# Substitutions in a nanobody against a CENP-V/GFA domain protein

The binder covers a patch of beta strands and adjoining loops on its target, a CENP-V/GFA domain-containing protein from Sphingomonadales. This surface mixes leucines, prolines and aromatic rings with charged side chains. All structures and outcomes here are computed, so each change in binding is a prediction rather than a measurement.

Target sequence: MTSRIAHCHCRQLQITTSGEPYAVVMCHCRGCQQRTGAPFGVGAYFKLSDYKIAGKSNPYVRTGASGSPFENRFCPDCGTTVYWLTPFHPDGIGIATGCFEGDDLPAPSRSVWESERHQWVDVPAKDRWLEGRGGAKVAE

Starting binder, a nanobody (VHH) of 116 residues: EVQLVESGGGLVQPGRSLTLSCAASGFTSDPIKMGWYRQAPGKQRELVAAIVLNYPSYADSVKGRFTISRDNAKNSIYLQMNSLRPEDTALYYCAALEADEGTLYWGQGTQVTVSS

Predicted structure:
């Protein structure tokens, strides 16, 4: 059973995970760009049974590109957004992959909102969408 | 201390209805996620319905038959289960994710049995 730890910069907010994420998603939407300060974000999604959170977090609720809300949870001490909740993943949370120690998370299997992708960003995922899933796909 | 207490389970015939209740107490702030899970004998616990950011979501197997609702005044959530089927037989758990420290709480469960 794989065990991993994700944490904020100051380590006050931590998440211990067990097993593999059920999805690793690369997202190019403006909200994810603003959340990370980079041209995209990558989230690993874990079921309720597969994570344990420790430490305090503060919320920032935003409307995602699809119109559905996201609640980002960030460390009040250092500001790092470590995880988020969304109705799209009612049995889980998204954890920012950059917060994990080590480099053994699976690569993204899905890329979404590529209509907002910066032209110099290469995408390793095969399941590619111009918007959210169910919308237009990126042409091969 | 945080407590989640389920009620409303029982034995019912197929096609009938049942309402589950979950009374939450001891939270210092509203939970960011509340939901119903179920576990049938020999199976893994699975999501039935949840309210996340005031949006209800449902497992495919219960869509159109079950409705989750929340009464903030009573600090309770409900699961209205219509058109019950034998495969809905399970122990039903209430779960809540506490906002500030992300602690996950579970109730003790209430049994629902659907049979002739």
């Amino acid at each position: 059973m794989t065990s991993r730890i994700a944490h904020c910069h100051c380590r006050q907010l931590q998440i211990t995970t067990s097993g593999e994420p059920y999805a690793v998603v690369m997202c190019h939407c403006r909200g994810c760009q603003q959340r990370t300060g980079a041209p995209f974000g990558v989230g690993a999604y874990f079921k309720l049974s597969d994570y344990k959170i420790a430490g305090k977090s503060n919320p920032y609720v935003r409307t995602g590109a699809s119109g559905s809300p996201f609640e980002n949870r960030f460390c009040p001490d250092c500001g790092t957004t470590v995880y988020w909740l969304t109705p799209f993943h009612p049995d889980g949370i998204g954890i920012a992959t950059g917060c994990f120690e080590g480099d053994d998370l699976p690569a993204p299997s899905r890329s979404v909102w590529e209509s907002e992708r910066h032209q110099w960003v290469d995408v390793p995922a095969k399941d590619r969408w111009l918007e959210g899933r169910g919308g237009a796909k990126v042409a091969e | 201390e945080v407590q989640l207490v389920e009620s409303g389970g029982g034995l019912v015939q197929p096609g009938r209805s049942l309402t589950l209740s979950c009374a939450a107490s001891g939270f210092t702030s509203d939970p960011i996620k509340m939901g119903w899970y179920r576990q049938a004998p020999g199976k893994q616990r699975e999501l039935v319905a949840a309210i996340v950011l005031n949006y209800p979501s449902y497992a495919d197997s219960v869509k159109g038959r079950f409705t989750i609702s929340r009464d903030n005044a009573k600090n309770s959530i409900y699961l209205q289960m219509n058109s019950l089927r034998p495969e809905d037989t399970a122990l039903y758990y209430c779960a809540a994710l506490e906002a500030d420290e992300g602690t996950l709480y579970w109730g003790q469960g209430t049994q629902v049995t659907v049979s002739s």

Numbering runs sequentially along each chain and follows no antibody scheme. The binder engages the target through its three variable loops, CDR1 to CDR3, and part of its framework. Each candidate is built from, and compared with, the best design so far, called the reference.

Candidate 1. K33->H changes a CDR1 lysine that rests against target L85 and hydrogen-bonds to the backbone of target P90. For this substitution, predicted binding is lower, and the starting design remains the reference. The histidine keeps the hydrogen bond but trades target L85 for L48, while binder E101 loses touch with target K56. The shorter side chain may cover this nonpolar patch less well.

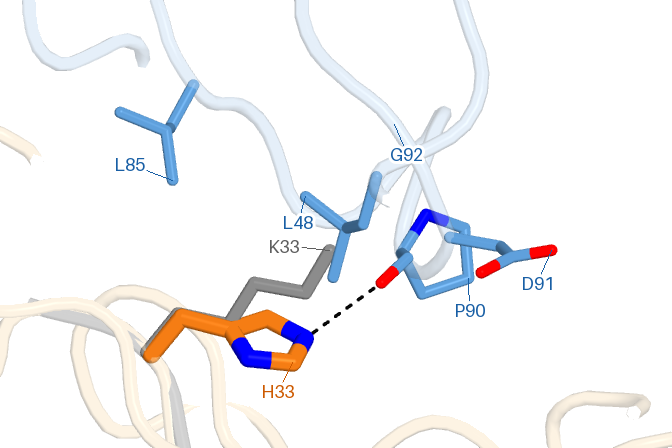
Binder K33->H, with the old side chain in gray, the new one in orange, and target residues including L48, L85 and P90 in blue. Each close-up shows one of several predicted models, with close polar atoms joined by dashes; a bond that most other predictions lack is treated as absent in the text.

Candidate 2. L53->N replaces a CDR2 leucine lying on target P69, F70 and E71, and E101->S replaces a CDR3 glutamate lying on target G55 and K56. With both, the binder is predicted to hold the target far less firmly, and neither is kept. No reliable bound arrangement emerges, so there are no new contacts to read. Losing the leucine's nonpolar surface is one plausible cause.

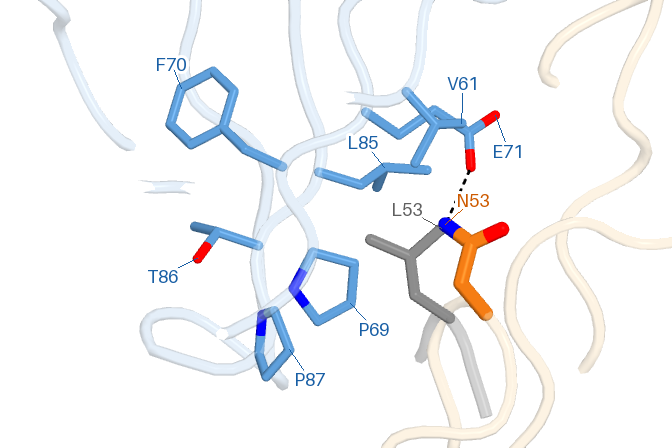
Binder L53->N beside target P69, F70, E71 and L85.

Candidate 3. Y55->V alters a CDR2 tyrosine touching target P69 and P87, and L104->W alters a CDR3 leucine touching target L48. The prediction is a poorer binder than the reference, which stands. Both new residues keep those partners. Binder K33 shifts from target L85 to P90, binder I32 reaches target E71, and binder D100 forms a salt bridge with target R73. These contacts do not explain the decline.

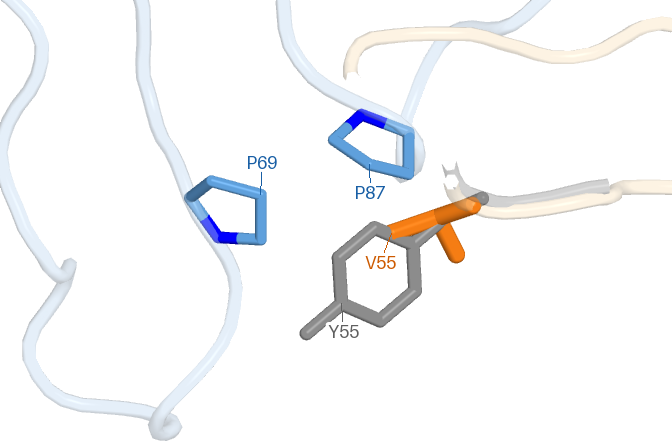
Binder Y55->V with target P69 and P87.

Candidate 4. Y55->T replaces the same tyrosine over target P69 and P87, while A95->Y enlarges a CDR3 alanine that only grazes target L48. The takeaway is that predicted binding deteriorates sharply, so both are dropped. The binder cannot be placed with confidence. A tyrosine may be too bulky for the base of CDR3, though the threonine could also contribute.

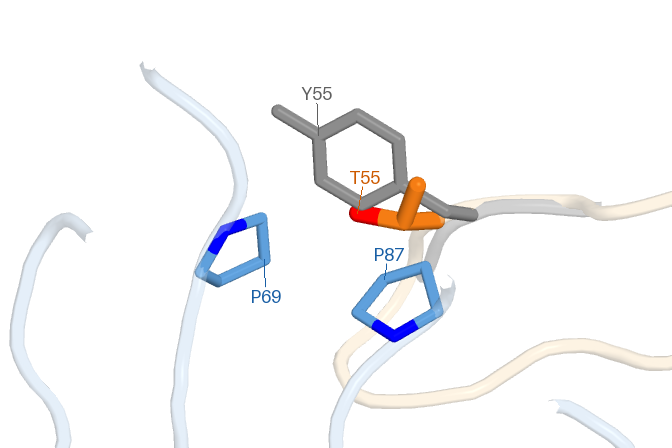
Binder Y55->T with target P69 and P87.

Candidate 5. D100->E and E101->T change neighbors in CDR3. The aspartate shares a backbone-to-backbone hydrogen bond with target S57, and the glutamate lies against target G55 and K56. Applied to this binder, the pair is predicted to be detrimental, and it is set aside. Binder E100 keeps the backbone bond and adds a salt bridge to target K56, but T101 only brushes target I53 and G55, and binder K33 leaves target L85. The new charge pair apparently fails to repay the lost packing.

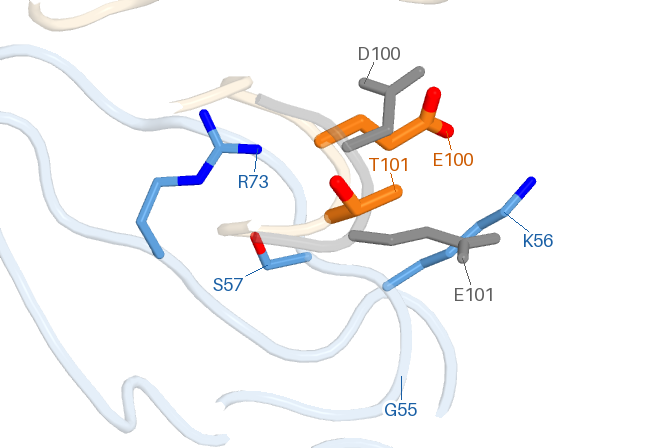
Binder D100->E and E101->T near target G55, K56, S57 and R73.

Candidate 6. E101->I alone replaces the glutamate on target G55 and K56. Computed binding is lower, so the glutamate stays. The isoleucine makes only glancing contact with target I53 and G55, although binder D100 gains a salt bridge to target R73. A shorter, branched side chain probably cannot follow the surface as the glutamate does.

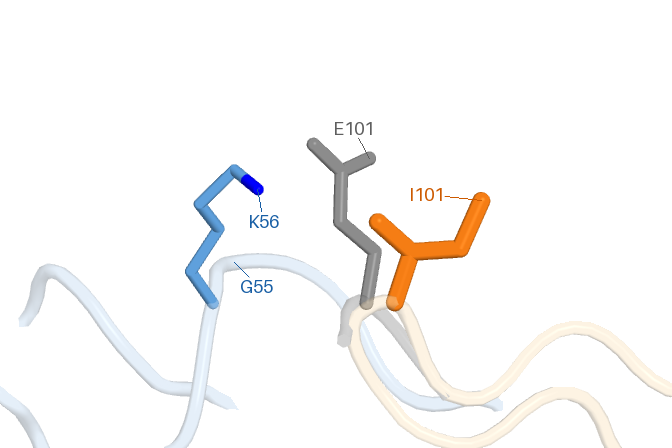
Binder E101->I beside target G55 and K56.

Candidate 7. Y55->W enlarges the ring on target P69 and P87, and A99->Y replaces a CDR3 alanine whose backbone hydrogen-bonds to target R73. With these, the binder is expected to grip much less firmly, and the reference is unchanged. The modelled complex is too uncertain to interpret. Crowding at either position is possible.

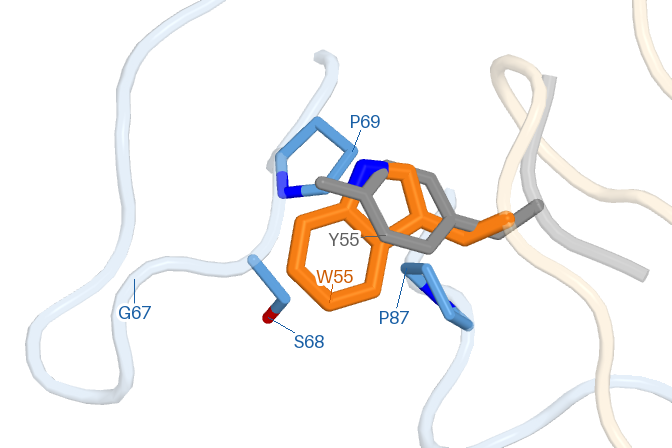
Binder Y55->W with target G67, S68, P69 and P87.

Candidate 8. V52->I extends a CDR2 valine touching target T86 and P87, and L104->Y replaces the leucine on target L48. This is predicted to make a poorer binder than the reference, and neither carries forward. The isoleucine now meets target L85 and T86, while the tyrosine stays on L48. Binder L53 trades target F70 for V61, and CDR3 loses its backbone hydrogen bonds to target R73 and S57. The added bulk may nudge the binder out of position.

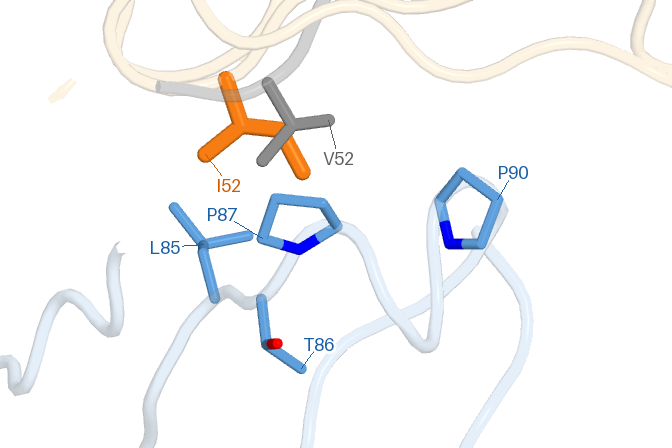
Binder V52->I among target L85, T86, P87 and P90.

Candidate 9. I32->H changes a CDR1 isoleucine on target L85, and L53->M changes the leucine on target P69, F70 and E71. The upshot is that modelled binding deteriorates, and both are discarded. The histidine hydrogen-bonds to target E71 instead of touching L85, and the methionine keeps the leucine's partners. Binder K33 also leaves target L85, though binder L97 reaches it. A polar contact may be a poor exchange for CDR1's nonpolar packing, but the methionine's effect cannot be separated out.

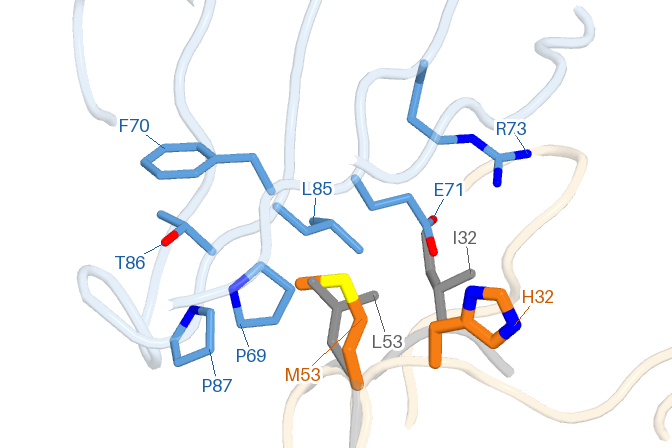
Binder I32->H and L53->M with target P69, F70, E71 and L85.

Candidate 10. L53->Y puts an aromatic ring in place of the leucine on target P69, F70 and E71. It is predicted to be highly detrimental to binding, so the leucine is retained. No dependable placement is found. Because this substitution comes alone, it marks position 53 as sensitive, perhaps because a long, rigid ring does not fit there.

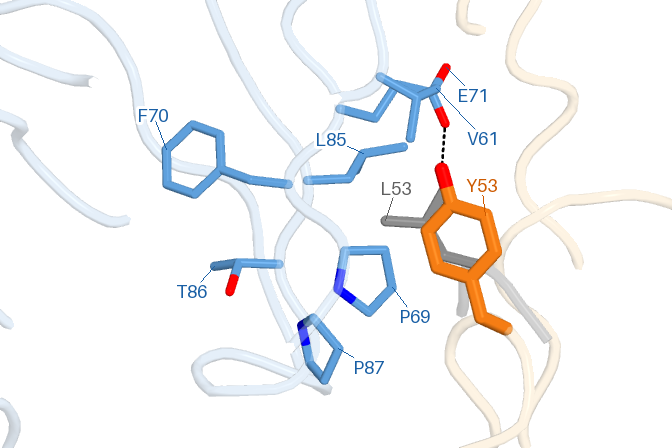
Binder L53->Y beside target P69, F70, E71 and L85.

Candidate 11. A99->G trims the alanine whose backbone bonds to target R73, and G102->Y replaces a CDR3 glycine that scarcely reaches target I53 and Y83. For this pair, predicted binding is much higher, and the candidate becomes the reference. Binder G99 keeps the backbone bond. Y102 nestles among target Y51, I53, R73, Y83, L85 and I93, hydrogen-bonds to target E71, and makes a backbone hydrogen bond to target Y51. Several surrounding contacts also rearrange. Filling a largely nonpolar hollow with a polar-tipped ring is the likeliest explanation, though the new glycine may help the loop bend to fit.

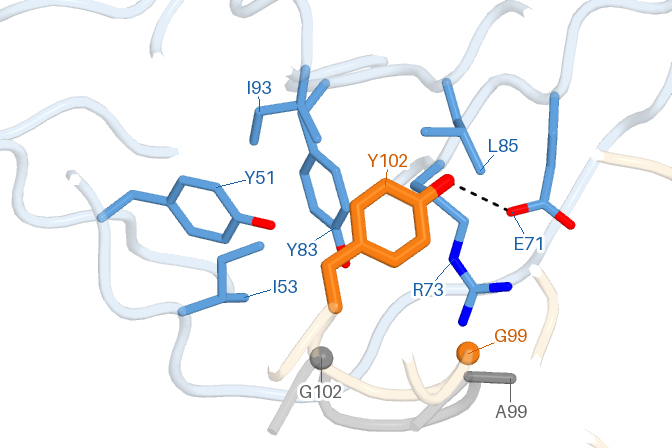
Binder A99->G and G102->Y with target Y51, I53, E71, R73, Y83, L85 and I93.

Candidate 12. I32->V removes one carbon from the CDR1 side chain on target L85. With it, the binder is predicted to hold the target more firmly, and the valine joins the reference. It still touches target L85, so the contacts offer no clear reason. The smaller side chain may simply sit more comfortably.

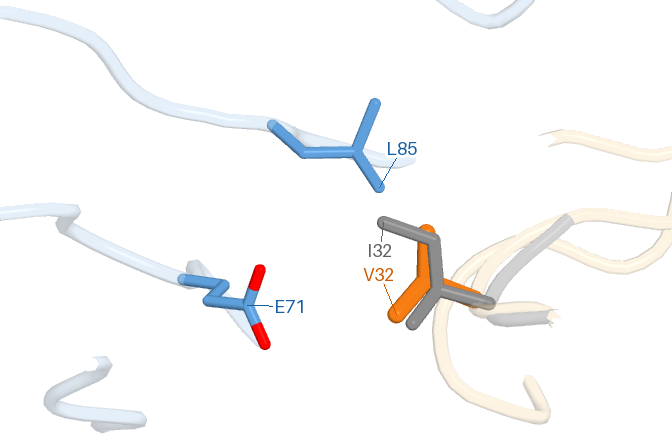
Binder I32->V near target E71 and L85.

Candidate 13. Y55->W replaces the tyrosine now resting on target S68, P69 and P87, and Y102->I replaces the one among target Y51, E71, R73, Y83, L85 and I93. The expected result is a far poorer binder, so the reference keeps both tyrosines. The tryptophan adds target G67, but the isoleucine touches only target I53 and Y83 and makes neither of Y102's hydrogen bonds. Binder V52, L53 and L97 all lose target L85, while new polar links form to target D91 and P87. Underfilling the hollow probably matters, although the tryptophan is never tested alone and may share responsibility.

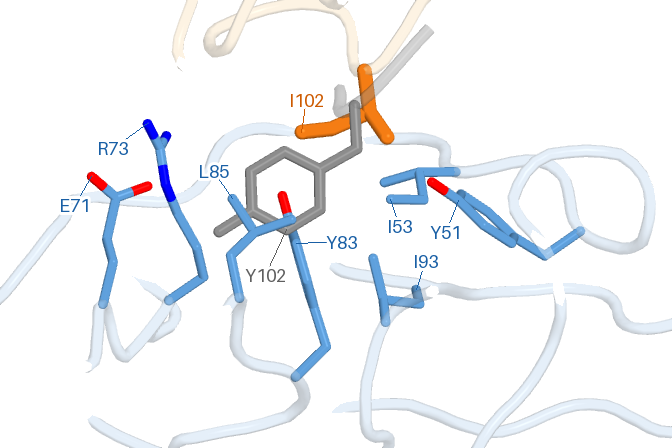
Binder Y102->I among target Y51, I53, E71, R73, Y83, L85 and I93.

Candidate 14. Y55->Q swaps the ring on target S68, P69 and P87 for a flexible amide. The takeaway is that predicted binding holds steady, and the reference stays as it is. The glutamine gives up target P69, still touches P87 and hydrogen-bonds to S68. That bond may offset the lost packing, suggesting that a ring is not essential here.

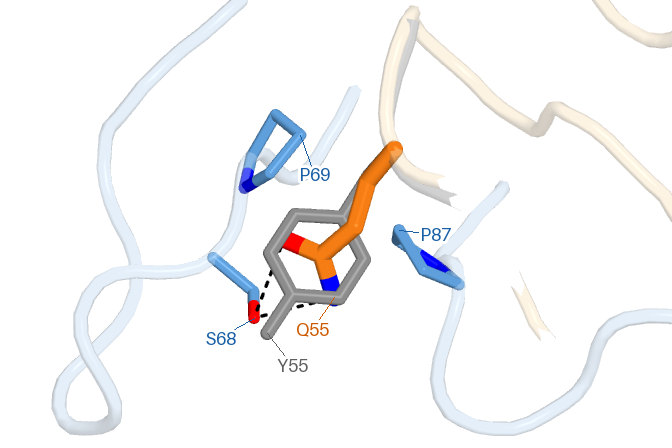
Binder Y55->Q with target S68, P69 and P87.

Candidate 15. K33->Y replaces the lysine that now touches target L48 and bonds to the P90 backbone, and E101->T replaces the glutamate, now against target I53. Together they are predicted to be beneficial for binding, and both are kept. The tyrosine spans target L48, L85 and P90 and preserves the hydrogen bond, while the threonine only skims target I53. Binder S57 and D100 gain hydrogen bonds to target P87 and R73, respectively, and binder L97 leaves target L85. Tyrosine plausibly bridges a patch that histidine only partly covered, but the gain belongs to the pair.

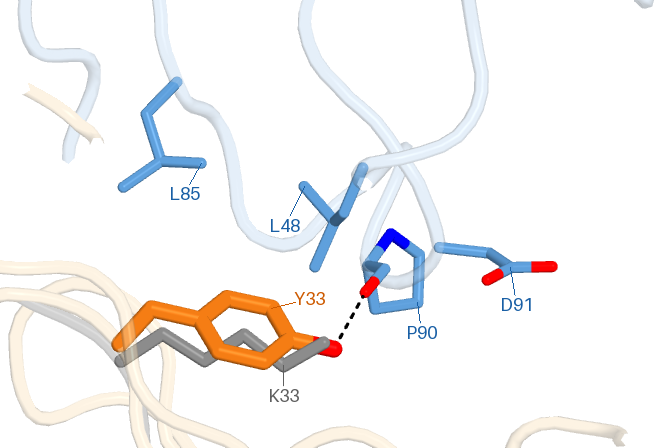
Binder K33->Y with target L48, L85, P90 and D91.

Candidate 15 is the best design overall. It carries I32->V, K33->Y, A99->G, E101->T and G102->Y, has a confidently modelled interface, and is predicted to bind far better than the starting design.

Final sequence: EVQLVESGGGLVQPGRSLTLSCAASGFTSDPVYMGWYRQAPGKQRELVAAIVLNYPSYADSVKGRFTISRDNAKNSIYLQMNSLRPEDTALYYCAALEGDTYTLYWGQGTQVTVSS

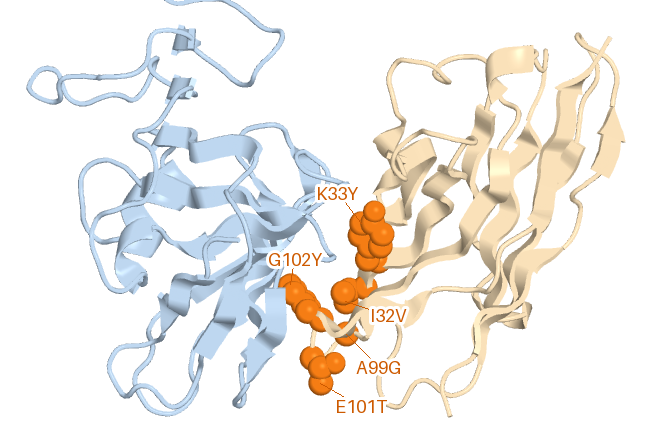
The final complex, with the target in pale blue, the binder in pale orange, and side chains that differ from the start as orange spheres.

The predictions favor a binder that covers the nonpolar surface around target L85 with closely fitting side chains. In CDR3, they favor tyrosine at 102, accompanied by glycine at 99, to fill the hollow by target Y51, Y83 and I93 and bond to target E71. In CDR1, they favor valine at 32 and, alongside threonine at 101, tyrosine at 33 across target L48, L85 and P90. In CDR2, the aliphatic V52 and L53 cover target P69 to E71 and L85 to P87, while binder position 55 accepts tyrosine or glutamine. Framework Y37 and L47 meet target D91, and binder L97 and L104 rest on target L48.

The predictions disfavor histidine at binder position 33, tyrosine at 53 and isoleucine at 101, each tested alone in the starting design. Paired substitutions also argue, less conclusively, against extra bulk at 52, 55, 95, 99 or 104, and against giving up the ring at 102. Several candidates gain a salt bridge yet lose predicted binding, so on this surface a new charge pair appears to count for less than a good fit.